The target, a resolvase/invertase-type recombinase catalytic domain-containing protein from Gammaproteobacteria: MKYGYARETGDHDLALQLSELEADGCQSVITENQKGFRELNGLMTRLDKGDSLVVWRIDKLADSLTELNGRVEELQKVGVNLCSVLEKFDSSKDSGITKAIISQLAELEK

The starting binder, a nanobody (VHH): QVQLQESGGGLVQAGGSLRLSCAASGTISSFLAMGWYRQAPGKERELVAGIIINGVTLYADSVKSRFTISRDNAKNTVYLQMNSLKPEDTAVYYCAALRRRSGFEFYWGQGTQVTVSS

Predicted starting complex, target first:
């Protein structure tokens, strides 16, 4: 199943996110309107192997590269494909270089 | 906002070399990473080379040993030296950059065509 995730971050782009996720063919879109990741954490517990999680821009998924790396690893572990519309990222088609870059950058944040 | 401008693409015979350049403009801070993607007709865009702010370089297996990525931090410019070019290297090459602000931001260039003839 293809799930979209949209997060209000103060950039006033939630309507754009919803429009782009619908255009990308997301069958269900989960919206985060509160500070933190409560809705994302709930969604993560419902994702199954073969599902896709789509964000409009990858930084909607995390506030830091350490946090992003952790979520990327979690999704890979459960067999969920991560996609971003703006960055044209698709984890099912990544050669592993993007994940290695994210991992390296997360180490530099520490 | 960051703007990325690629240059150095063109037509080259197989076995030849090209050097691509990507200059960043706009309000510039240190980039966390820069890299090169390519997209051949009918294929997905793929990351072929990346360079991290700490100098670590990463390459796709298909270009390893033939391509070299480098960065001139003073010029906010990344280079891709492409040697021993093959017809299958024919693609539009896109520069990409990751910048730190209040979080992290990813940017694309407009692309430069590389055509490798037999």
């Amino acid at each position: 199943m293809k799930y979209g995730y949209a997060r209000e971050t103060g950039d006033h782009d939630l309507a754009l996110q919803l429009s782009e996720l619908e255009a990308d063919g997301c069958q269900s879109v989960i919206t985060e309107n509160q500070k933190g990741f409560r809705e994302l954490n709930g969604l993560m517990t419902r994702l199954d192997k073969g599902d896709s999680l789509v964000v409009w821009r990858i930084d909607k998924l995390a506030d830091s590269l350490t946090e992003l790396n952790g979520r990327v690893e979690e999704l890979q572990k459960v067999g969920v494909n991560l996609c971003s519309v703006l960055e044209k990222f698709d984890s099912s088609k990544d050669s592993g270089i993007t994940k290695a870059i994210i991992s390296q950058l997360a180490e530099l944040e520490k | 906002q960051v703007q990325l401008q690629e240059s150095g693409g063109g037509l080259v015979q197989a076995g030849g070399s090209l050097r691509l350049s990507c200059a960043a403009s706009g309000t510039i801070s240190s980039f966390l990473a820069m890299g090169w993607y390519r997209q051949a007709p009918g294929k997905e865009r793929e990351l072929v080379a990346g360079i991290i702010i700490n100098g670590v370089t990463l390459y796709a297996d298909s270009v390893k040993s033939r391509f070299t990525i480098s960065r001139d931090n003073a010029k906010n410019t990344v280079y891709l030296q492409m040697n021993s070019l093959k017809p299958e290297d024919t693609a539009v090459y896109y520069c990409a950059a990751l910048r730190r602000r209040s979080g992290f931001e990813f940017y694309w260039g407009q692309g430069t065509q590389v055509t490798v003839s037999s």

The site centred on a largely nonpolar helical face of the target, made of I97, A100, I101, Q104, L105 and L108, with E109 at its end. Beside it lay a more charged stretch from L86 to S95 and a patch formed by R57 to D59 and D63 to L65. All structures and statements about binding here came from computation rather than experiment. Residues were numbered sequentially along each chain, without an antibody numbering scheme.

In the starting design, which served as the first lead, the binder's CDR2 loop and framework L47 covered the helical face. From CDR3, R100 formed a salt bridge with target E109, and F104 rested against target D59, S64 and L65. Framework E44 and R45 met target K93 and K88, respectively.

## Step 1: position 106

Changing F to K at position 106, in CDR3, was predicted to impair binding. The phenylalanine had rested against target E87. Although lysine could in principle pair with that acid, the variant had no reliable modelled placement, so no new contacts could be read. The starting design remained the current lead.

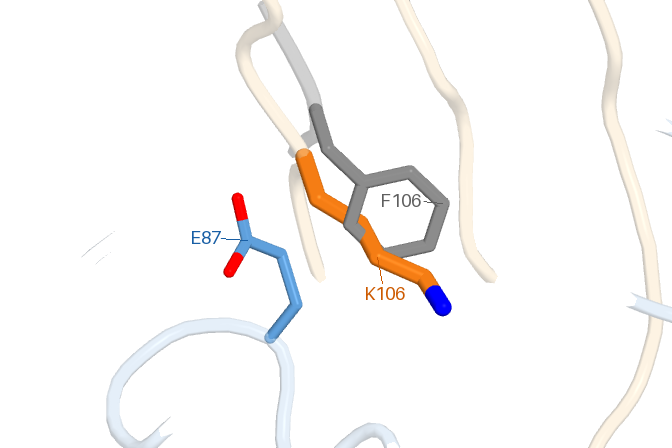
F to K at binder position 106, with the old side chain in gray, the new one in orange and target E87 in blue. In every panel, a dashed line is a polar contact in that particular model; the discussion ignores those that don't recur across predictions.

## Step 2: position 54

With N to W at position 54, in CDR2, computed binding went down sharply, and the change was dropped. The small, polar asparagine had lain against target L108, whereas the tryptophan variant could not be docked with any certainty. A large indole ring may have been too much to fit beside the helix.

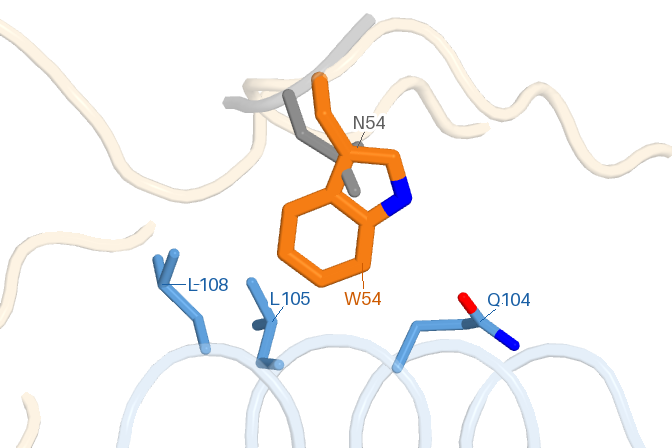
N to W at binder position 54, with target Q104, L105 and L108.

## Step 3: position 53

The change of I to E at position 53 made the nanobody less likely to bind, by the model. This CDR2 isoleucine had only grazed target L108, yet with glutamate the arrangement of the complex became uncertain. One possible cause was the cost of bringing a charge near a nonpolar surface. Isoleucine stayed.

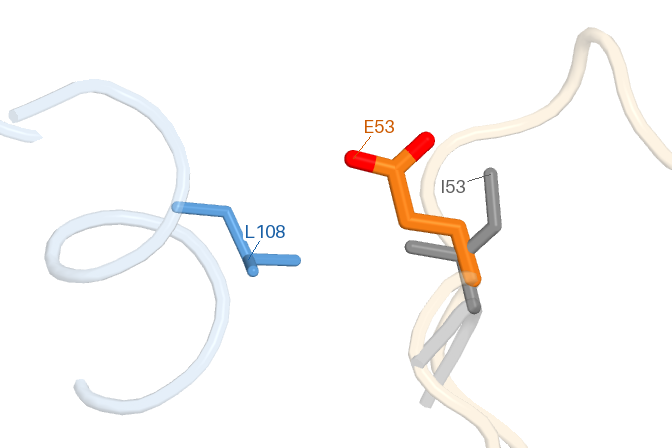
I to E at binder position 53, with target L108.

## Step 4: position 58

Computed binding was about the same after L to F at position 58, in CDR2. Leucine had covered target I97, A100 and I101, and phenylalanine kept these while reaching Q104. Meanwhile binder I52 lost its contact with target I101, so gain and loss may have cancelled. The change was not adopted.

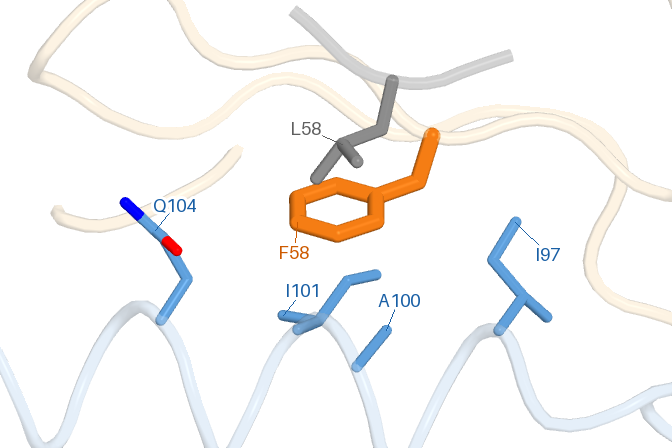
L to F at binder position 58, with target I97, A100, I101 and Q104.

## Step 5: position 54

A far poorer predicted binder resulted from N to I at position 54. Isoleucine might seem a natural partner for target L108, which the asparagine had touched, but no dependable complex emerged. Together with the tryptophan result, this suggested that the loop needed the polarity or backbone preferences of asparagine, which was retained.

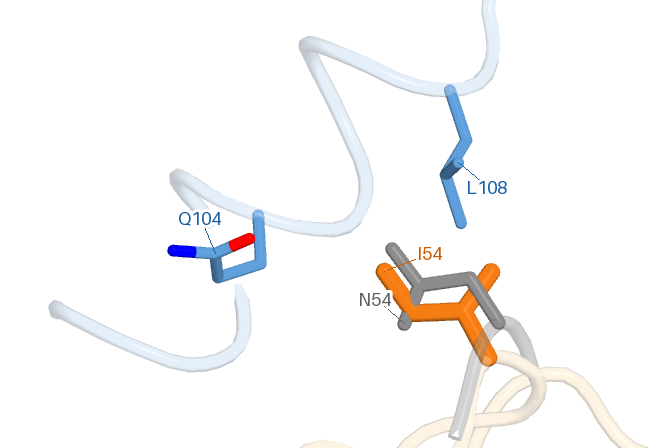
N to I at binder position 54, with target Q104 and L108.

## Step 6: position 52

Changing I to V at position 52, in CDR2, was predicted to improve binding. Isoleucine had contacted target I101, while the shorter valine met Q104 and L105 as well. Binder N54 also gained a hydrogen bond to target Q104. Removing a single carbon probably let the loop settle closer to the helix. This design became the current lead.

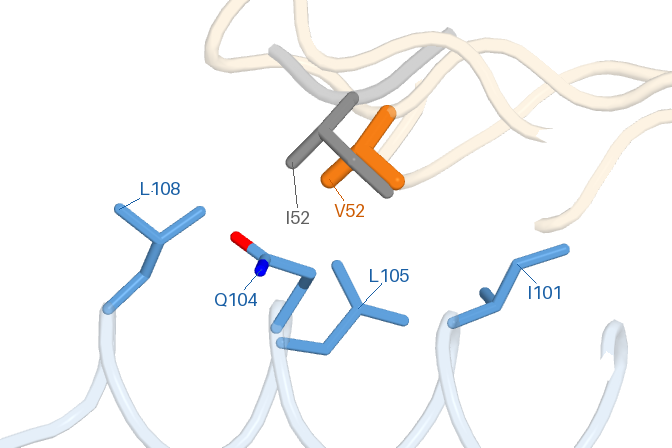
I to V at binder position 52, with target I101, Q104, L105 and L108.

## Step 7: position 33

With A to F at position 33, in CDR1, computed binding went up by a wide margin. Alanine had scarcely reached target I101, whereas the phenyl ring sat against it, a good match of nonpolar surfaces.

The framework became more involved too. Binder Y37 gained a hydrogen bond to the backbone of target E87 and a contact with K88, and binder L47 met target F89. In exchange, binder V52 lost target I101 and L105, and binder N54 lost target L108. The ring appeared to fill a gap and reseat the nanobody. The current lead now carried both V52 and F33.

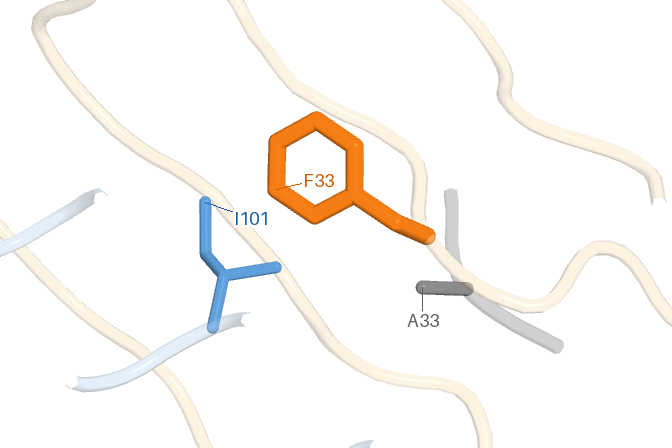
A to F at binder position 33, with target I101.

## Step 8: position 100

The change of R to F at position 100, in CDR3, left the design much less likely to bind, by the model. Arginine had formed a salt bridge with target E109 and a hydrogen bond to the backbone of target D63. Phenylalanine found no lasting partner, and contacts from binder R45 to target K88 and binder F106 to target L86 disappeared. The rigid ring seemed ill suited to this spot and was discarded.

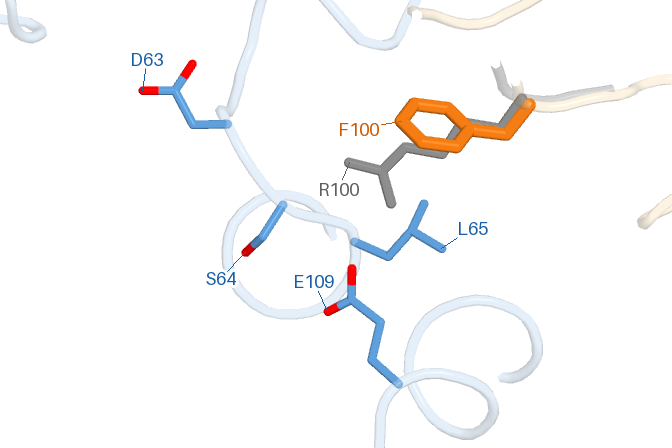
R to F at binder position 100, with target D63, S64, L65 and E109.

## Step 9: position 106

A better predicted binder came from F to T at position 106. Phenylalanine had pressed against target L86 and E87, while threonine only brushed them, so the contacts alone did not explain the gain. A compact polar side chain may have been easier to accommodate beside the acid than a ring. T106 joined V52 and F33 in the current lead.

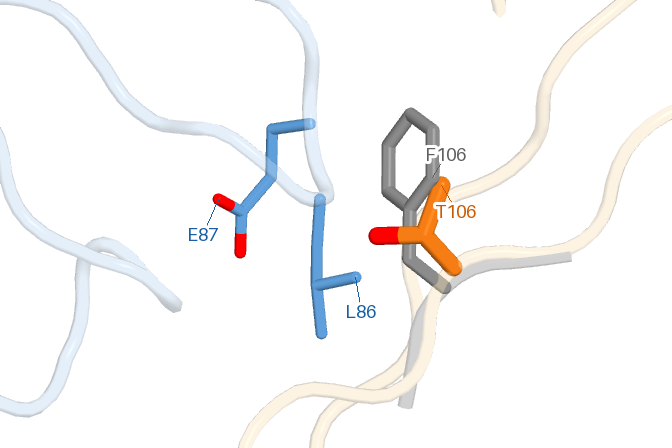
F to T at binder position 106, with target L86 and E87.

## Step 10: position 103

Computed binding went down with G to L at position 103, in CDR3. Glycine had made only faint contact with target R57 and D59, and leucine lay against target D11 and R57. The added contact put a nonpolar group among charged residues and may also have restricted the loop. Glycine was kept.

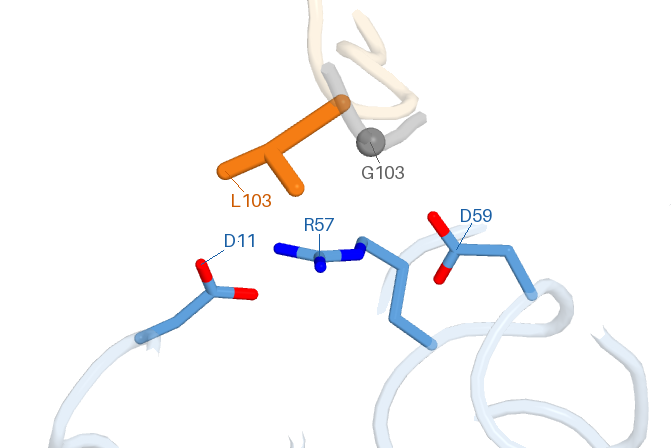
G to L at binder position 103, with target D11, R57 and D59.

## Step 11: position 100

Changing R to M at position 100 left predicted binding essentially level. The salt bridge to target E109 gave way to a nonpolar contact with target L65. The charge therefore appeared replaceable, and what methionine shared with arginine, unlike phenylalanine, was a long, flexible chain able to find a partner. The current lead kept R100.

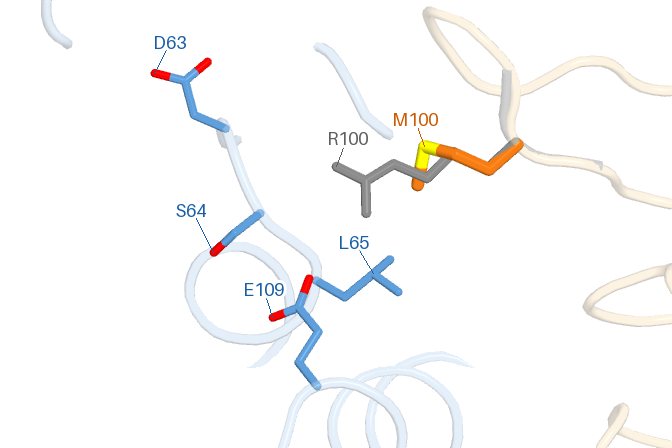
R to M at binder position 100, with target D63, S64, L65 and E109.

## Step 12: position 104

The change of F to V at position 104, in CDR3, was predicted to impair binding and was set aside. The ring had spanned target R57, I58, D59 and L65. Valine kept I58, D59 and the backbone hydrogen bond to D59, but seemed too short for the rest. New contacts from binder V52 to target L105, and from binder L98 to target E87 and F89, did not compensate.

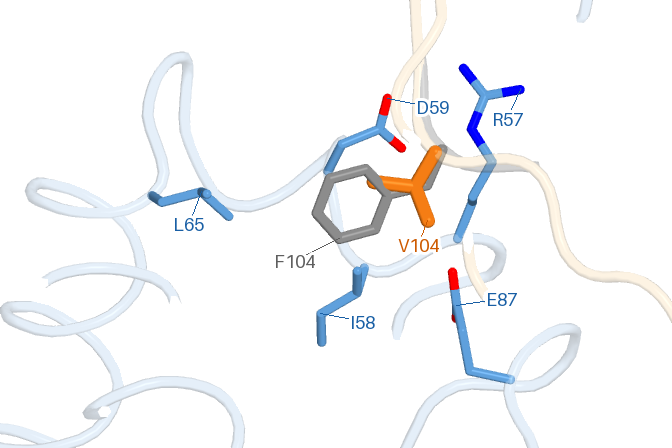
F to V at binder position 104, with target R57, I58, D59, L65 and E87.

## Step 13: position 59

After Y to R at position 59, in CDR2, the design was about as likely to bind as before, by the model. Tyrosine had skimmed target S95 and I97, and arginine skimmed only I97. Such a peripheral side chain probably contributed little either way. The current lead was unchanged.

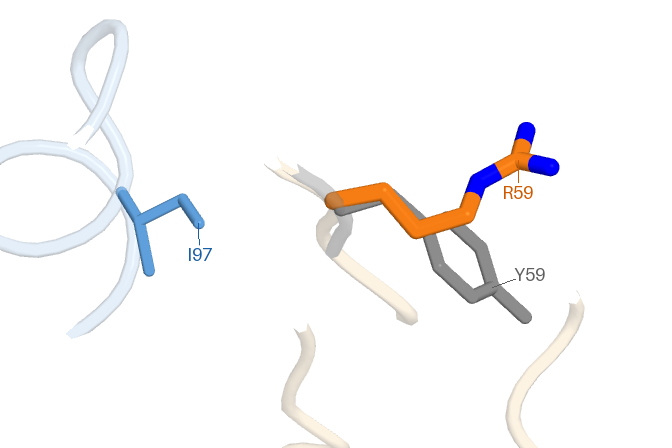
Y to R at binder position 59, with target I97.

## Step 14: position 106

Going from T to A at position 106 gave a poorer predicted binder. Where threonine had lightly touched target L86 and E87, alanine sat against L86. Binder L98 also met target E87, and binder W108 gained a hydrogen bond to the backbone of target L86. These additions did not account for the decline, though threonine's hydroxyl or branched shape may have mattered. T106 stayed.

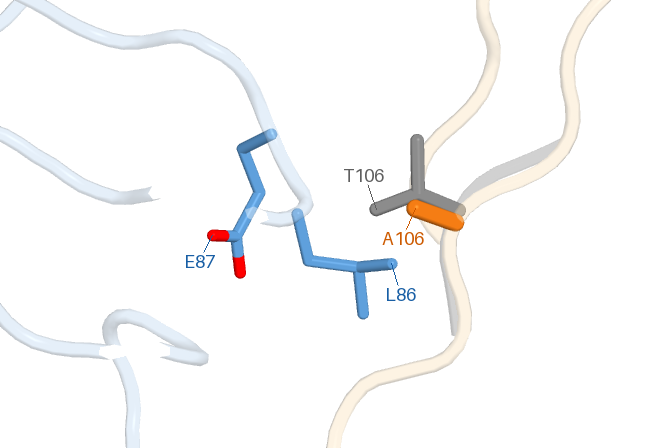
T to A at binder position 106, with target L86 and E87.

## Step 15: position 104

With F to Y at position 104, computed binding went down. Tyrosine still lay against target R57, I58 and D59, but lost L65 and the backbone hydrogen bond to D59, while binder V52 gained target L105. The extra hydroxyl may have displaced the ring. Both replacements at this position gave up target L65, which pointed to the value of that contact. Phenylalanine was retained.

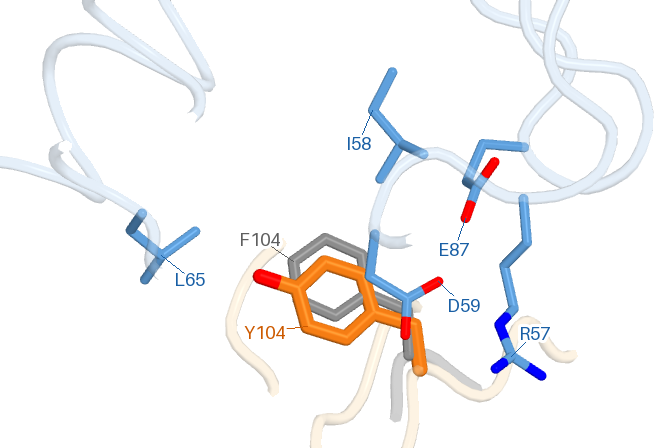
F to Y at binder position 104, with target R57, I58, D59, L65 and E87.

## Step 16: position 98

Changing L to D at position 98, in CDR3, was predicted to impair binding severely. Leucine had made only glancing contact with target E87 and L105, but with aspartate the model gave no trustworthy bound arrangement. A carboxylate between an acid and a leucine would plausibly face both repulsion and poor solvation. The change was rejected.

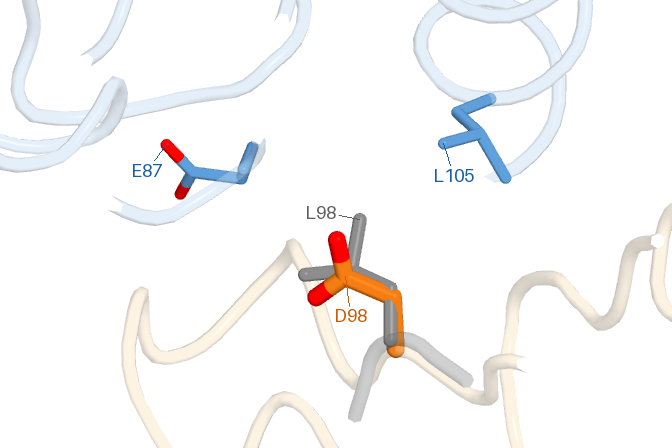
L to D at binder position 98, with target E87 and L105.

## Step 17: position 53

Predicted binding held steady with I to P at position 53. Isoleucine by now rested against target L108, and proline did the same. Set beside the earlier glutamate result, this suggested that nonpolar character mattered more here than exact shape. The current lead kept isoleucine.

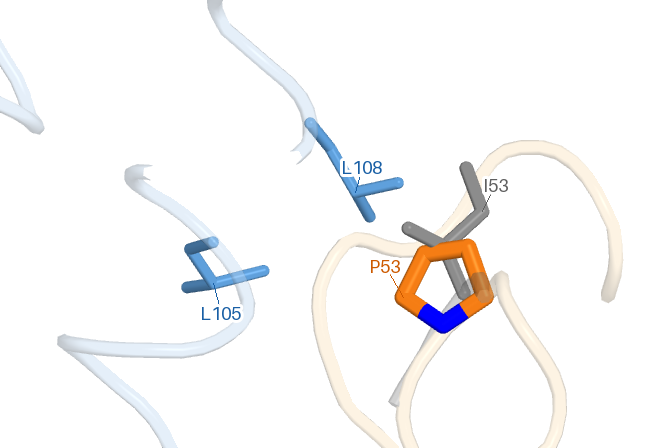
I to P at binder position 53, with target L105 and L108.

## Step 18: position 58

The change of L to F at position 58, now made alongside F33, V52 and T106, gave a far poorer predicted binder. As before, the ring added target Q104 to the contacts with I97, A100 and I101. However, binder L32 lost target L105, binder L47 lost target F89, and binder D61 lost its backbone hydrogen bond to target S95.

A contact from binder N54 to target L108 did not offset this, nor did hydrogen bonds from binder T106 and W108 to target E87 and the L86 backbone, respectively. A change that was neutral in step 4 had become costly, perhaps because the reseated interface had less room to spare. Leucine stayed.

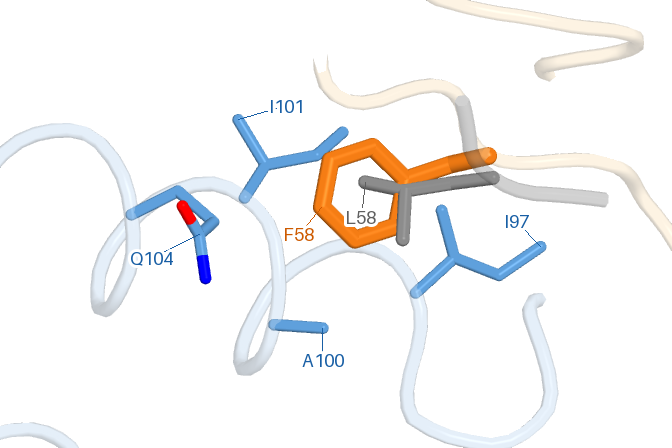
L to F at binder position 58, with target I97, A100, I101 and Q104.

## Step 19: position 33

Computed binding went down steeply with F to S at position 33, and the change was not kept. Serine hardly reached target I101, which the ring had covered. Binder V52 and N54 regained their earlier helix contacts, while binder Y37 lost its hold on target E87 and K88. Binder E44 no longer sat close to the like-charged target D90, but that relief was not enough. This near reversal of step 7 supported the idea that bulk at position 33 determined how the nanobody sat.

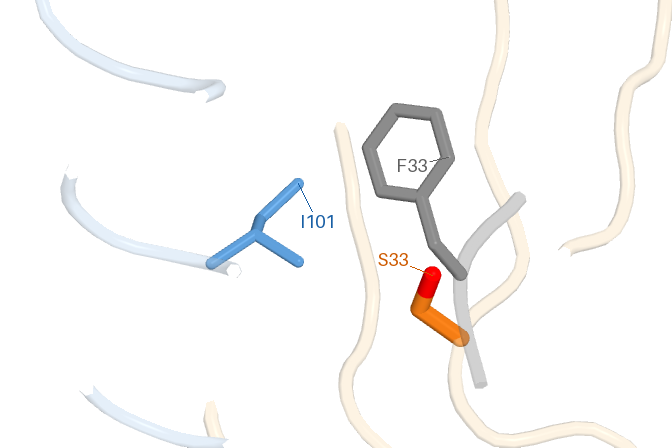
F to S at binder position 33, with target I101.

## The final design

The best design overall was the lead from step 9: QVQLQESGGGLVQAGGSLRLSCAASGTISSFLFMGWYRQAPGKERELVAGIVINGVTLYADSVKSRFTISRDNAKNTVYLQMNSLKPEDTAVYYCAALRRRSGFETYWGQGTQVTVSS

It combined A to F at position 33, I to V at position 52 and F to T at position 106. It was a far better predicted binder than the starting design, and its interface was modelled with confidence.

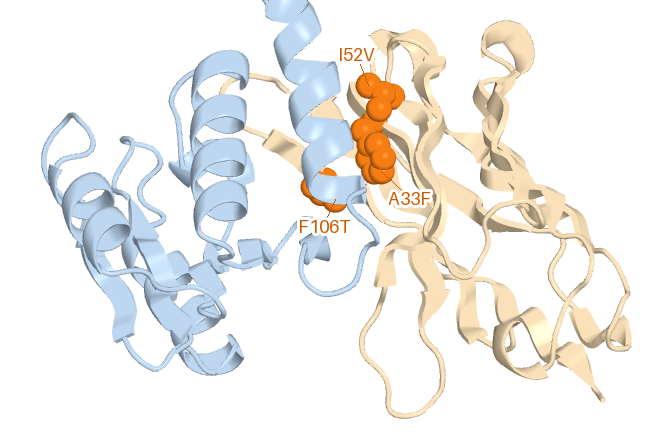
The whole final complex, with the target in pale blue, the binder in pale orange and the side chains that differ from the start as orange spheres.

Against the target's helical face, the predictions favored nonpolar side chains of well-matched size: a large ring at binder position 33 for target I101, a small valine at 52, and leucine rather than phenylalanine at 58. Binder position 53 accepted isoleucine or proline against target L108, while position 54 did best as asparagine, hydrogen bonded to target Q104.

In CDR3, they favored F104 across target R57 to D59 and L65, glycine at 103, a long, flexible arginine or methionine at 100, leucine at 98 and threonine at 106. Framework Y37, E44, R45, L47, D61 and W108 completed the modelled interface along target E87 to I97, although none was varied.

The changes to avoid, by the model, were acids at binder positions 53 and 98, bulky nonpolar residues at 54 and 103, phenylalanine at 100, valine or tyrosine at 104, lysine or alanine at 106, and a small residue at 33. Added contacts did not reliably raise computed binding, and the predictions favored side chains that suited their own patch of the target while leaving the rest of the interface well seated.